Scientist: The target is cytidine deaminase from Balneolaceae.

Target sequence: MKKQNVISEQSYSPYSERGEFCYVEGRSGTLYPGVRVENISFPLSISAVQAAVCSCLANMDQPRKIYQTGNRSELLAYWIDEFNLELRDEIPDQSNIYNPLFPFPQHPEKELERLCKQAVTIHSDFPVSALLYSEKGCIHGVNVEVGAWSLGLCAERVALSRAMASGIRQFSHIHVAAPKSEFCSPCGACRQVLNELMPKSMIYLHHNKNSLTKHFVEHLLPNGFTSGALKNR

Starting minibinder: MSEKERKLKIAEKMKEKVEERLGIDLSNVEILGLVPYGNFYFLIVKNKKGRYFVIIWDVSTDEIEISEISKNEALLYLQ

Modelled complex:
Amino acid sequence: MKKQNVISEQSYSPYSERGEFCYVEGRSGTLYPGVRVENISFPLSISAVQAAVCSCLANMDQPRKIYQTGNRSELLAYWIDEFNLELRDEIPDQSNIYNPLFPFPQHPEKELERLCKQAVTIHSDFPVSALLYSEKGCIHGVNVEVGAWSLGLCAERVALSRAMASGIRQFSHIHVAAPKSEFCSPCGACRQVLNELMPKSMIYLHHNKNSLTKHFVEHLLPNGFTSGALKNR
Amino acid sequence: MSEKERKLKIAEKMKEKVEERLGIDLSNVEILGLVPYGNFYFLIVKNKKGRYFVIIWDVSTDEIEISEISKNEALLYLQ
Repeated sequence: MKKQNVISEQSYSPYSERGEFCYVEGRSGTLYPGVRVENISFPLSISAVQAAVCSCLANMDQPRKIYQTGNRSELLAYWIDEFNLELRDEIPDQSNIYNPLFPFPQHPEKELERLCKQAVTIHSDFPVSALLYSEKGCIHGVNVEVGAWSLGLCAERVALSRAMASGIRQFSHIHVAAPKSEFCSPCGACRQVLNELMPKSMIYLHHNKNSLTKHFVEHLLPNGFTSGALKNR
Repeated sequence: MSEKERKLKIAEKMKEKVEERLGIDLSNVEILGLVPYGNFYFLIVKNKKGRYFVIIWDVSTDEIEISEISKNEALLYLQ
């Protein structure tokens, strides 16, 4: 019982000051935790249910139940209807919690390639994978698309939301690959979220032909010198 | 008063500010959600024609604005 309350403290909600958490149970019986992760650009905020459902789907599992007490997204009904979830207003028994931490891969490029097979790209057929590095281990992300296009999460945000739900806040770097693109480039939403949560970290972009570039996360957003480097006028 | 009642009061106040300052009739809109966020309130509404709008009130400057948004954009605000 007492262990369930630790995740409620893992919300990143500095702007609304309303913490939010839930657990999604997959058909495997695994529980996928989710917490609210806000962004200074409000529409880029991640709801607890969005994070948990996307984590479940990214693990090739099928969401079937949601356990949520306390604050809830205005869109909880959408997630319930889209995935036919059974809602339980209680904290679940947590003996089978998804552990997002993996060993650091010896070959990040190969791990990214394998991870792309887990992407849920029902609209785009454009898989993206991410490896988020922390001192405690490596967190996986793949992009997850759902029926309402705007409510999906990019690979970077899946990895970050998984990390946040586990209380992991310190990240050294992130690797990203998009094998169907000649040049891997994070979308604007991912750039904003990365800048808020890991601004002093590095991002490694895996392009085709085993080409790799590295950048400071804070240089991905448009500004005087960064805009010149990313978009020549 | 309850949080729900407080949110409703704030939502009605924001509708009044838009009507008075911008001349836009909001008497028949459906309120989809109200979200406090930093110094802002975001009010999401839908009119009878199925069009979606976001009303943004900056309480620090007392500035208010309304913009039409797509259904997909409205979903992002309602998270």

All structures and binding effects here are computed predictions, not measurements.

The first step puts aspartate in place of the binder's Asn72, alanine in place of Leu75 and valine in place of Leu76. Is predicted binding tighter or looser?

Colleague: Looser. In the binder's second helix, Asn72 hydrogen-bonds through its backbone to target Ser150, Leu75 packs against target Leu75 and Leu151, and Leu76 against target Pro43 and Ser150. The variant has no reliable pose. Smaller side chains may underfill this patch, but no substitution can be singled out.

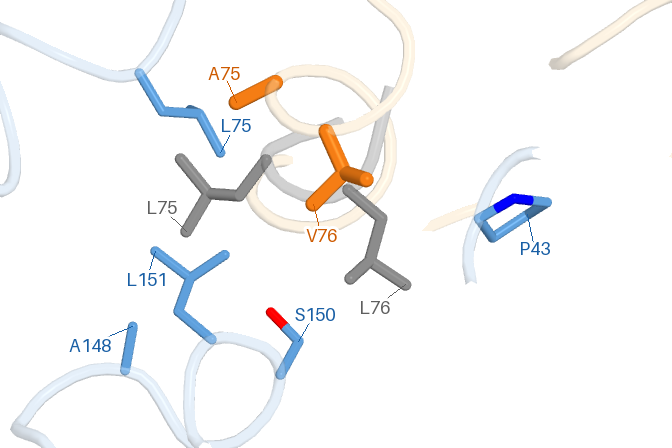
Valine and alanine in place of binder Leu76 and Leu75, near target Pro43, Leu75, Ser150 and Leu151, with old side chains gray, new ones orange and the target blue. In every panel, a dashed line is a polar contact in that particular model; only those that persist from model to model count as bonds in the text.

Scientist: Is weaker binding predicted with phenylalanine in place of the binder's Glu3 and Leu76, and leucine in place of its Phe42?

Colleague: Yes, weaker binding is predicted. Glu3, in the first helix, loses the charge that pairs with target Arg18, and the second strand loses its ring against target Phe42. With Leu76 also changed and the placement uncertain, the cause stays open.

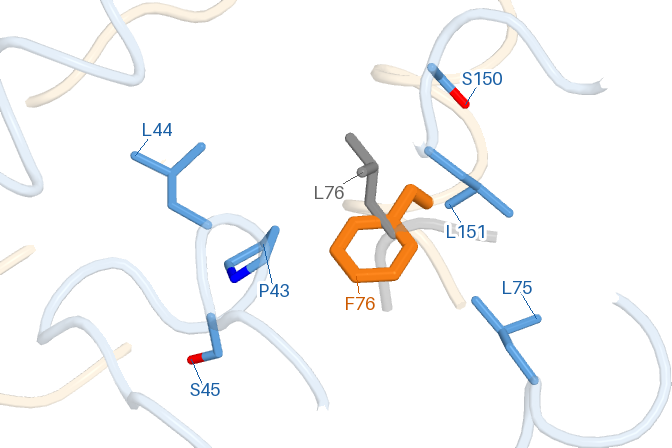
Phenylalanine in place of binder Leu76, near target Pro43, Ser150 and Leu151.

Scientist: Does alanine in place of binder Leu76, alone, damage binding?

Colleague: It does; predicted binding suffers, and no clear pose emerges. A methyl group probably cannot cover target Pro43 and Ser150 as leucine does.

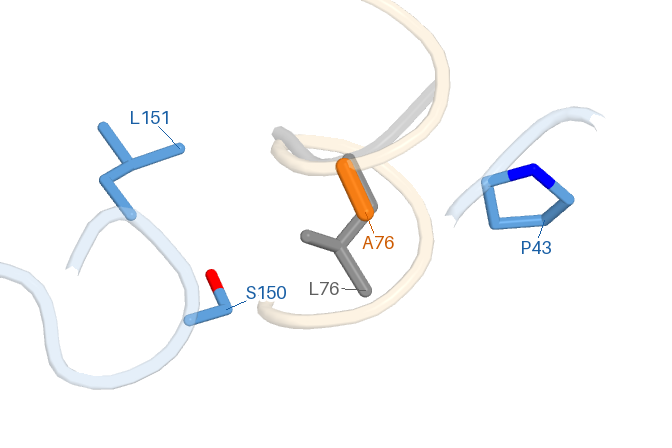
Alanine in place of binder Leu76, near target Pro43, Ser150 and Leu151.

Scientist: Which way, if any, would alanine in place of binder Leu32 move binding?

Colleague: Downward, in the prediction. This first-strand leucine only grazes target Glu74, so its contacts don't explain the result. It may support the binder's own fold.

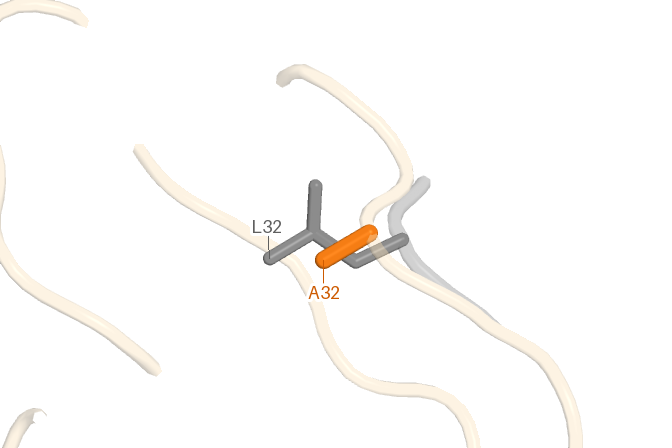
Alanine in place of binder Leu32, with no target residue close enough to draw.

Scientist: What is expected from glutamate in place of binder Leu75?

Colleague: Probably diminished binding, with no settled pose. The leucine nestles against target Leu75 and Leu151, where a carboxylate would likely shed water without finding a polar partner.

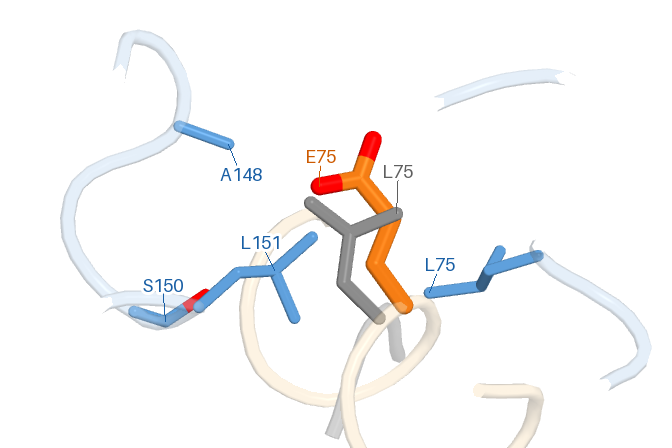
Glutamate in place of binder Leu75, overlaid on the earlier pose near target Leu75 and Leu151.

Scientist: With phenylalanine in place of binder Gly38, is the variant tighter or looser?

Colleague: Looser, as modelled. This loop glycine makes a backbone-to-backbone hydrogen bond with target Tyr15. The variant cannot be placed reliably, perhaps because a large ring crowds that close approach.

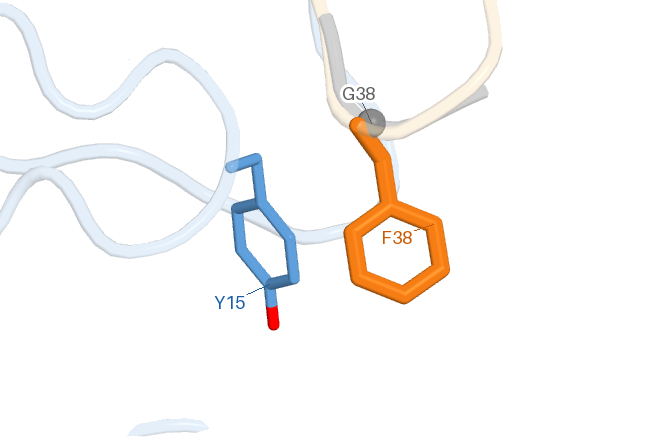
Phenylalanine in place of binder Gly38, beside target Tyr15.

Scientist: Is binding expected to weaken with isoleucine in place of binder Tyr37 and valine in place of Tyr77?

Colleague: Yes, that is the prediction. Tyr37, on the first strand, lies against target Tyr15, Glu38 and Phe42, and hydrogen-bonds to target Ser45 and the Asn39 backbone. Tyr77, on the second helix, covers target Phe42 and Pro43. The new pose is uncertain, but branched aliphatic side chains offer neither flat rings nor polar groups. Either loss could matter.

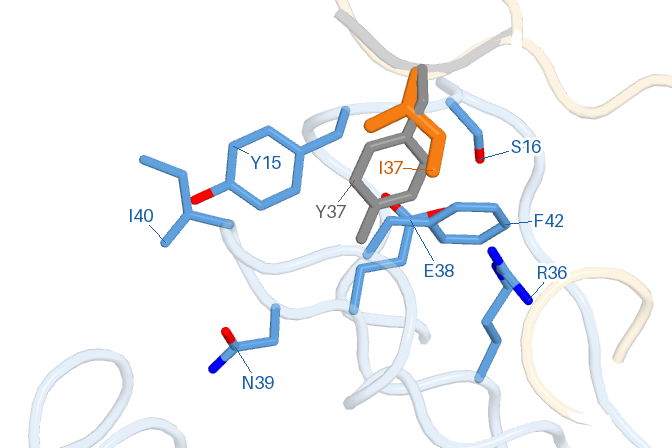
Isoleucine in place of binder Tyr37, overlaid on the earlier pose near target Tyr15, Asn39 and Phe42.

Scientist: Assess arginine in place of binder Tyr37, alanine in place of Leu75 and glutamate in place of Tyr77. Is binding damaged?

Colleague: It is predicted to suffer, again without a dependable pose. Charges replace both rings beside target Phe42 while the leucine shrinks, so a combined loss of hydrophobic packing is plausible.

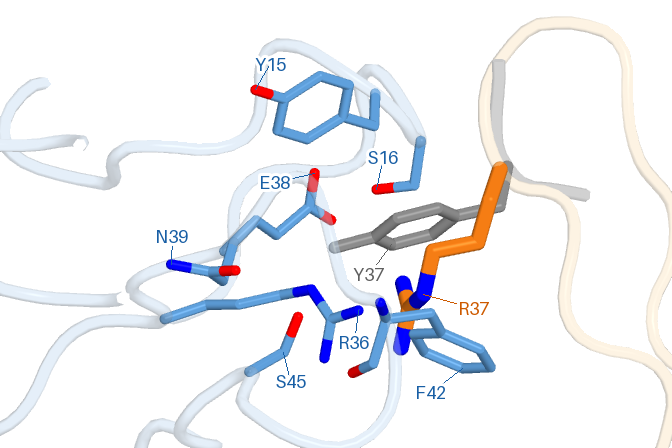
Arginine in place of binder Tyr37, overlaid on the earlier pose near target Tyr15, Glu38 and Phe42.

Scientist: In what direction would asparagine in place of binder Gln79 move binding?

Colleague: Upward, by prediction, and this becomes the working design. The terminal residue keeps its hydrogen bonds to target Ser47, Gln50 and Ser73 and its packing against target Leu151. It gains a bond to target Trp79, while losing its backbone bond to target Arg36 and its packing against Ser47 and Gln50. The shorter amide may fit this polar pocket more comfortably.

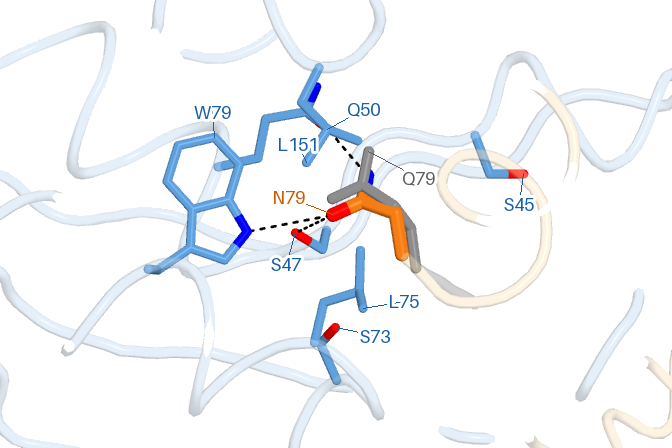
Asparagine in place of binder Gln79, among target Ser47, Gln50, Ser73, Trp79 and Leu151.

Scientist: What is expected from leucine in place of binder Phe42 and glutamine in place of Leu78?

Colleague: Probably greatly diminished binding. Leu78, in the second helix, rests against target Glu74 and Leu75, and binder Phe42 meets target Phe42. Making the former polar or the latter non-aromatic could weaken packing, but no trustworthy pose shows which matters.

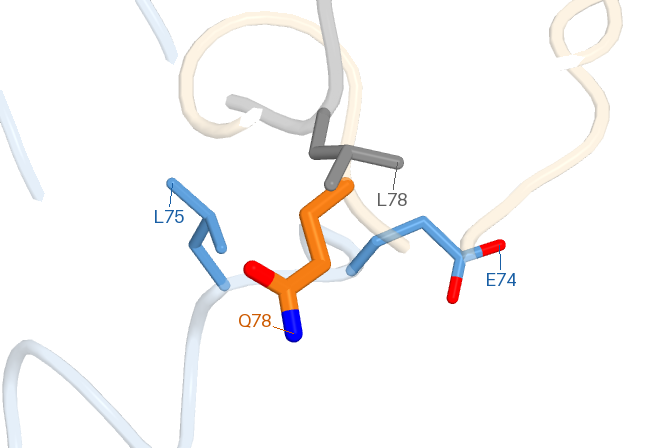
Glutamine in place of binder Leu78, overlaid on the earlier pose near target Glu74 and Leu75.

Scientist: Does glutamate in place of binder Asn72 make it tighter or looser?

Colleague: Neither; predicted affinity about matches the working design, which keeps asparagine. Glutamate retains the contacts with target Ser150 and adds hydrogen bonds to its side chain and backbone. The cost of desolvating a charge may offset them.

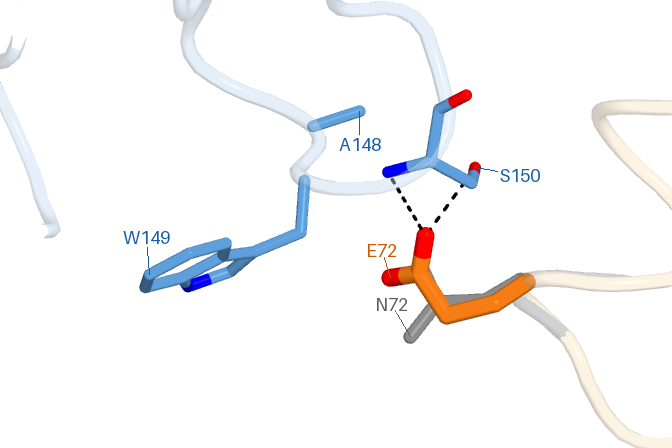
Glutamate in place of binder Asn72, near target Ala148, Trp149 and Ser150.

Scientist: Is weaker binding predicted with tryptophan in place of binder Pro36 and alanine in place of Asn79?

Colleague: Yes, far weaker binding is predicted, with no convincing pose. Alanine lacks the amide that bonds to target Ser47 and Gln50. Pro36 only brushes target Ser16, but a bulky replacement could distort the binder's first strand. Either may be responsible.

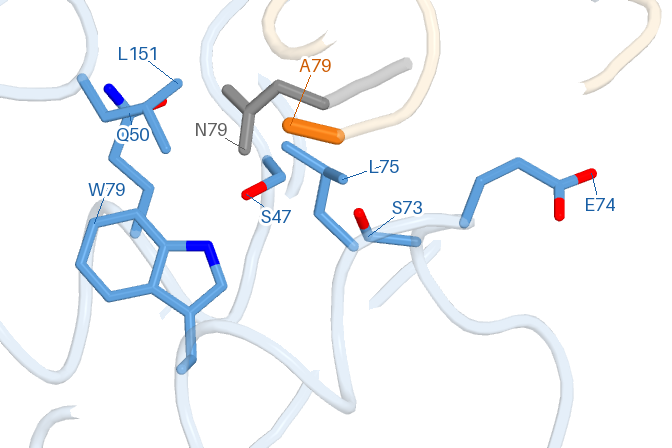
Alanine in place of binder Asn79, overlaid on the earlier pose near target Ser47, Gln50 and Trp79.

Scientist: Is binding damaged by asparagine in place of binder Val35, alanine in place of Gly38 and glutamine in place of Asn72?

Colleague: It isn't; predicted binding improves, and all three join the working design. Asn35, on the first strand, still touches target Phe42, and Ala38 keeps the backbone bond to target Tyr15. Gln72 adds hydrogen bonds to target Ser150 and the backbones of Trp149 and Ser150, while binder Asn79 loses its bond to target Trp79. A longer, neutral amide may suit that site, though the credit cannot be divided.

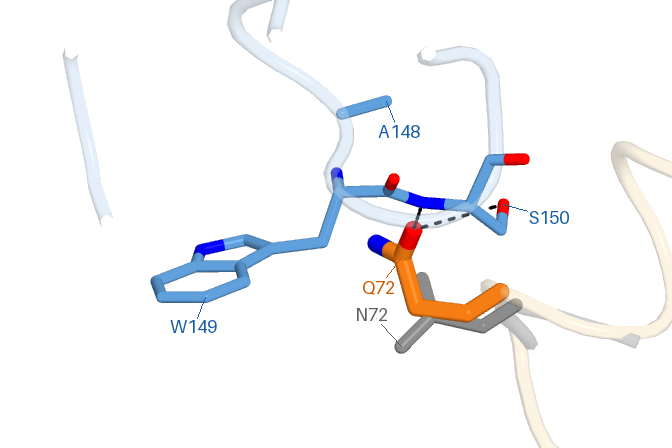
Glutamine in place of binder Asn72, near target Ala148, Trp149 and Ser150.

Scientist: Where would histidine in place of binder Tyr37 and leucine in place of Val54 move binding?

Colleague: Upward, as computed, so both are carried forward. Histidine keeps a ring against target Tyr15 and Phe42 and the bond to the target's Asn39 backbone. It gives up contacts with target Glu38, Ser45 and Leu230, but bonds to the target's Ile40 backbone. Binder Leu34 also gains a backbone bond to target Glu74. Position 54, on the third strand, makes no lasting target contact before or after. The compact polar ring may fit better, but the leucine could help indirectly.

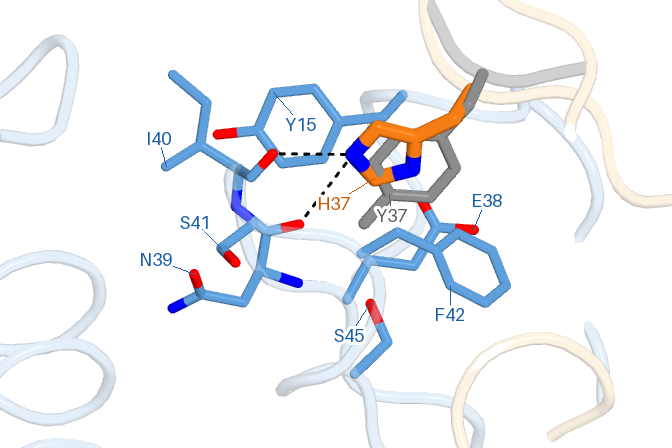
Histidine in place of binder Tyr37, near target Tyr15, Asn39, Ile40 and Phe42.

Scientist: What is the expected outcome of tyrosine in place of binder Gly33?

Colleague: Probably much poorer predicted binding, with no firm placement. This first-strand glycine makes only glancing contact with target Glu74, so lost contacts explain little. A large ring may obstruct docking or disturb the fold.

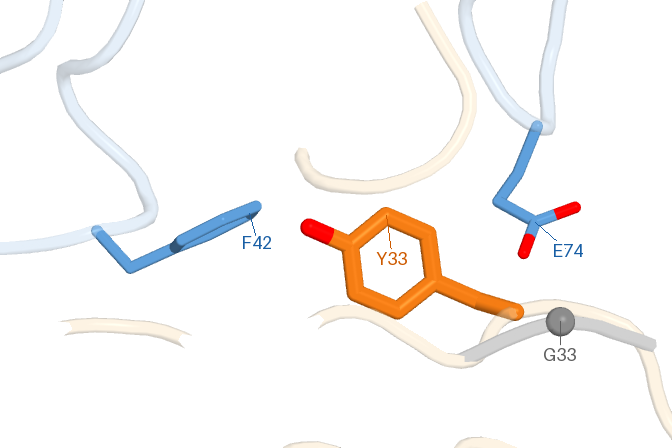
Tyrosine in place of binder Gly33, overlaid on the earlier pose near target Phe42 and Glu74.

Scientist: Which design comes out best?

Colleague: The one carrying Asn35, His37, Ala38, Leu54, Gln72 and Asn79. It is predicted to bind far better than the start, with a confidently modelled interface.

Final sequence: MSEKERKLKIAEKMKEKVEERLGIDLSNVEILGLNPHANFYFLIVKNKKGRYFLIIWDVSTDEIEISEISKQEALLYLN

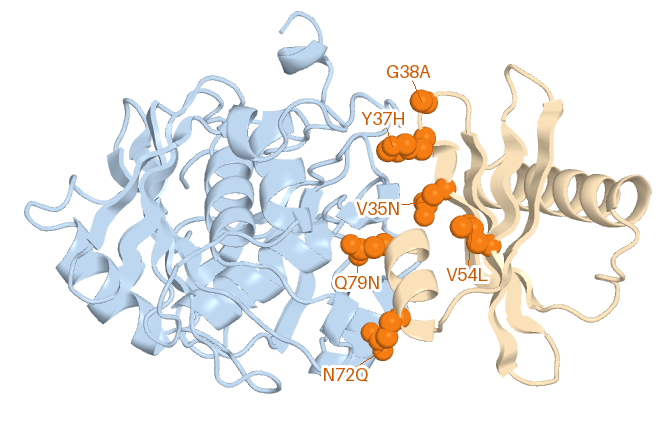
The final complex, with the target pale blue, the binder pale orange and side chains that differ from the start as orange spheres.

Scientist: What does this target want from a binder?

Colleague: The predictions favor a hydrophobic center with polar edges. Binder Leu75 and Leu76 cover target Leu75, Leu151 and Pro43. Binder Phe42, Tyr77 and Leu78 extend that packing, and Glu3 pairs with target Arg18, though none of these four is changed alone.

Around that center, they favor a polar ring at binder position 37 against target Tyr15 and Phe42, a small residue at 38, glutamine at 72 toward target Trp149 and Ser150, and asparagine at 79 toward target Ser47 and Gln50. They disfavor a charge at binder position 75, trimming Leu76 or Leu32 to alanine, and bulky rings at 33 or 38.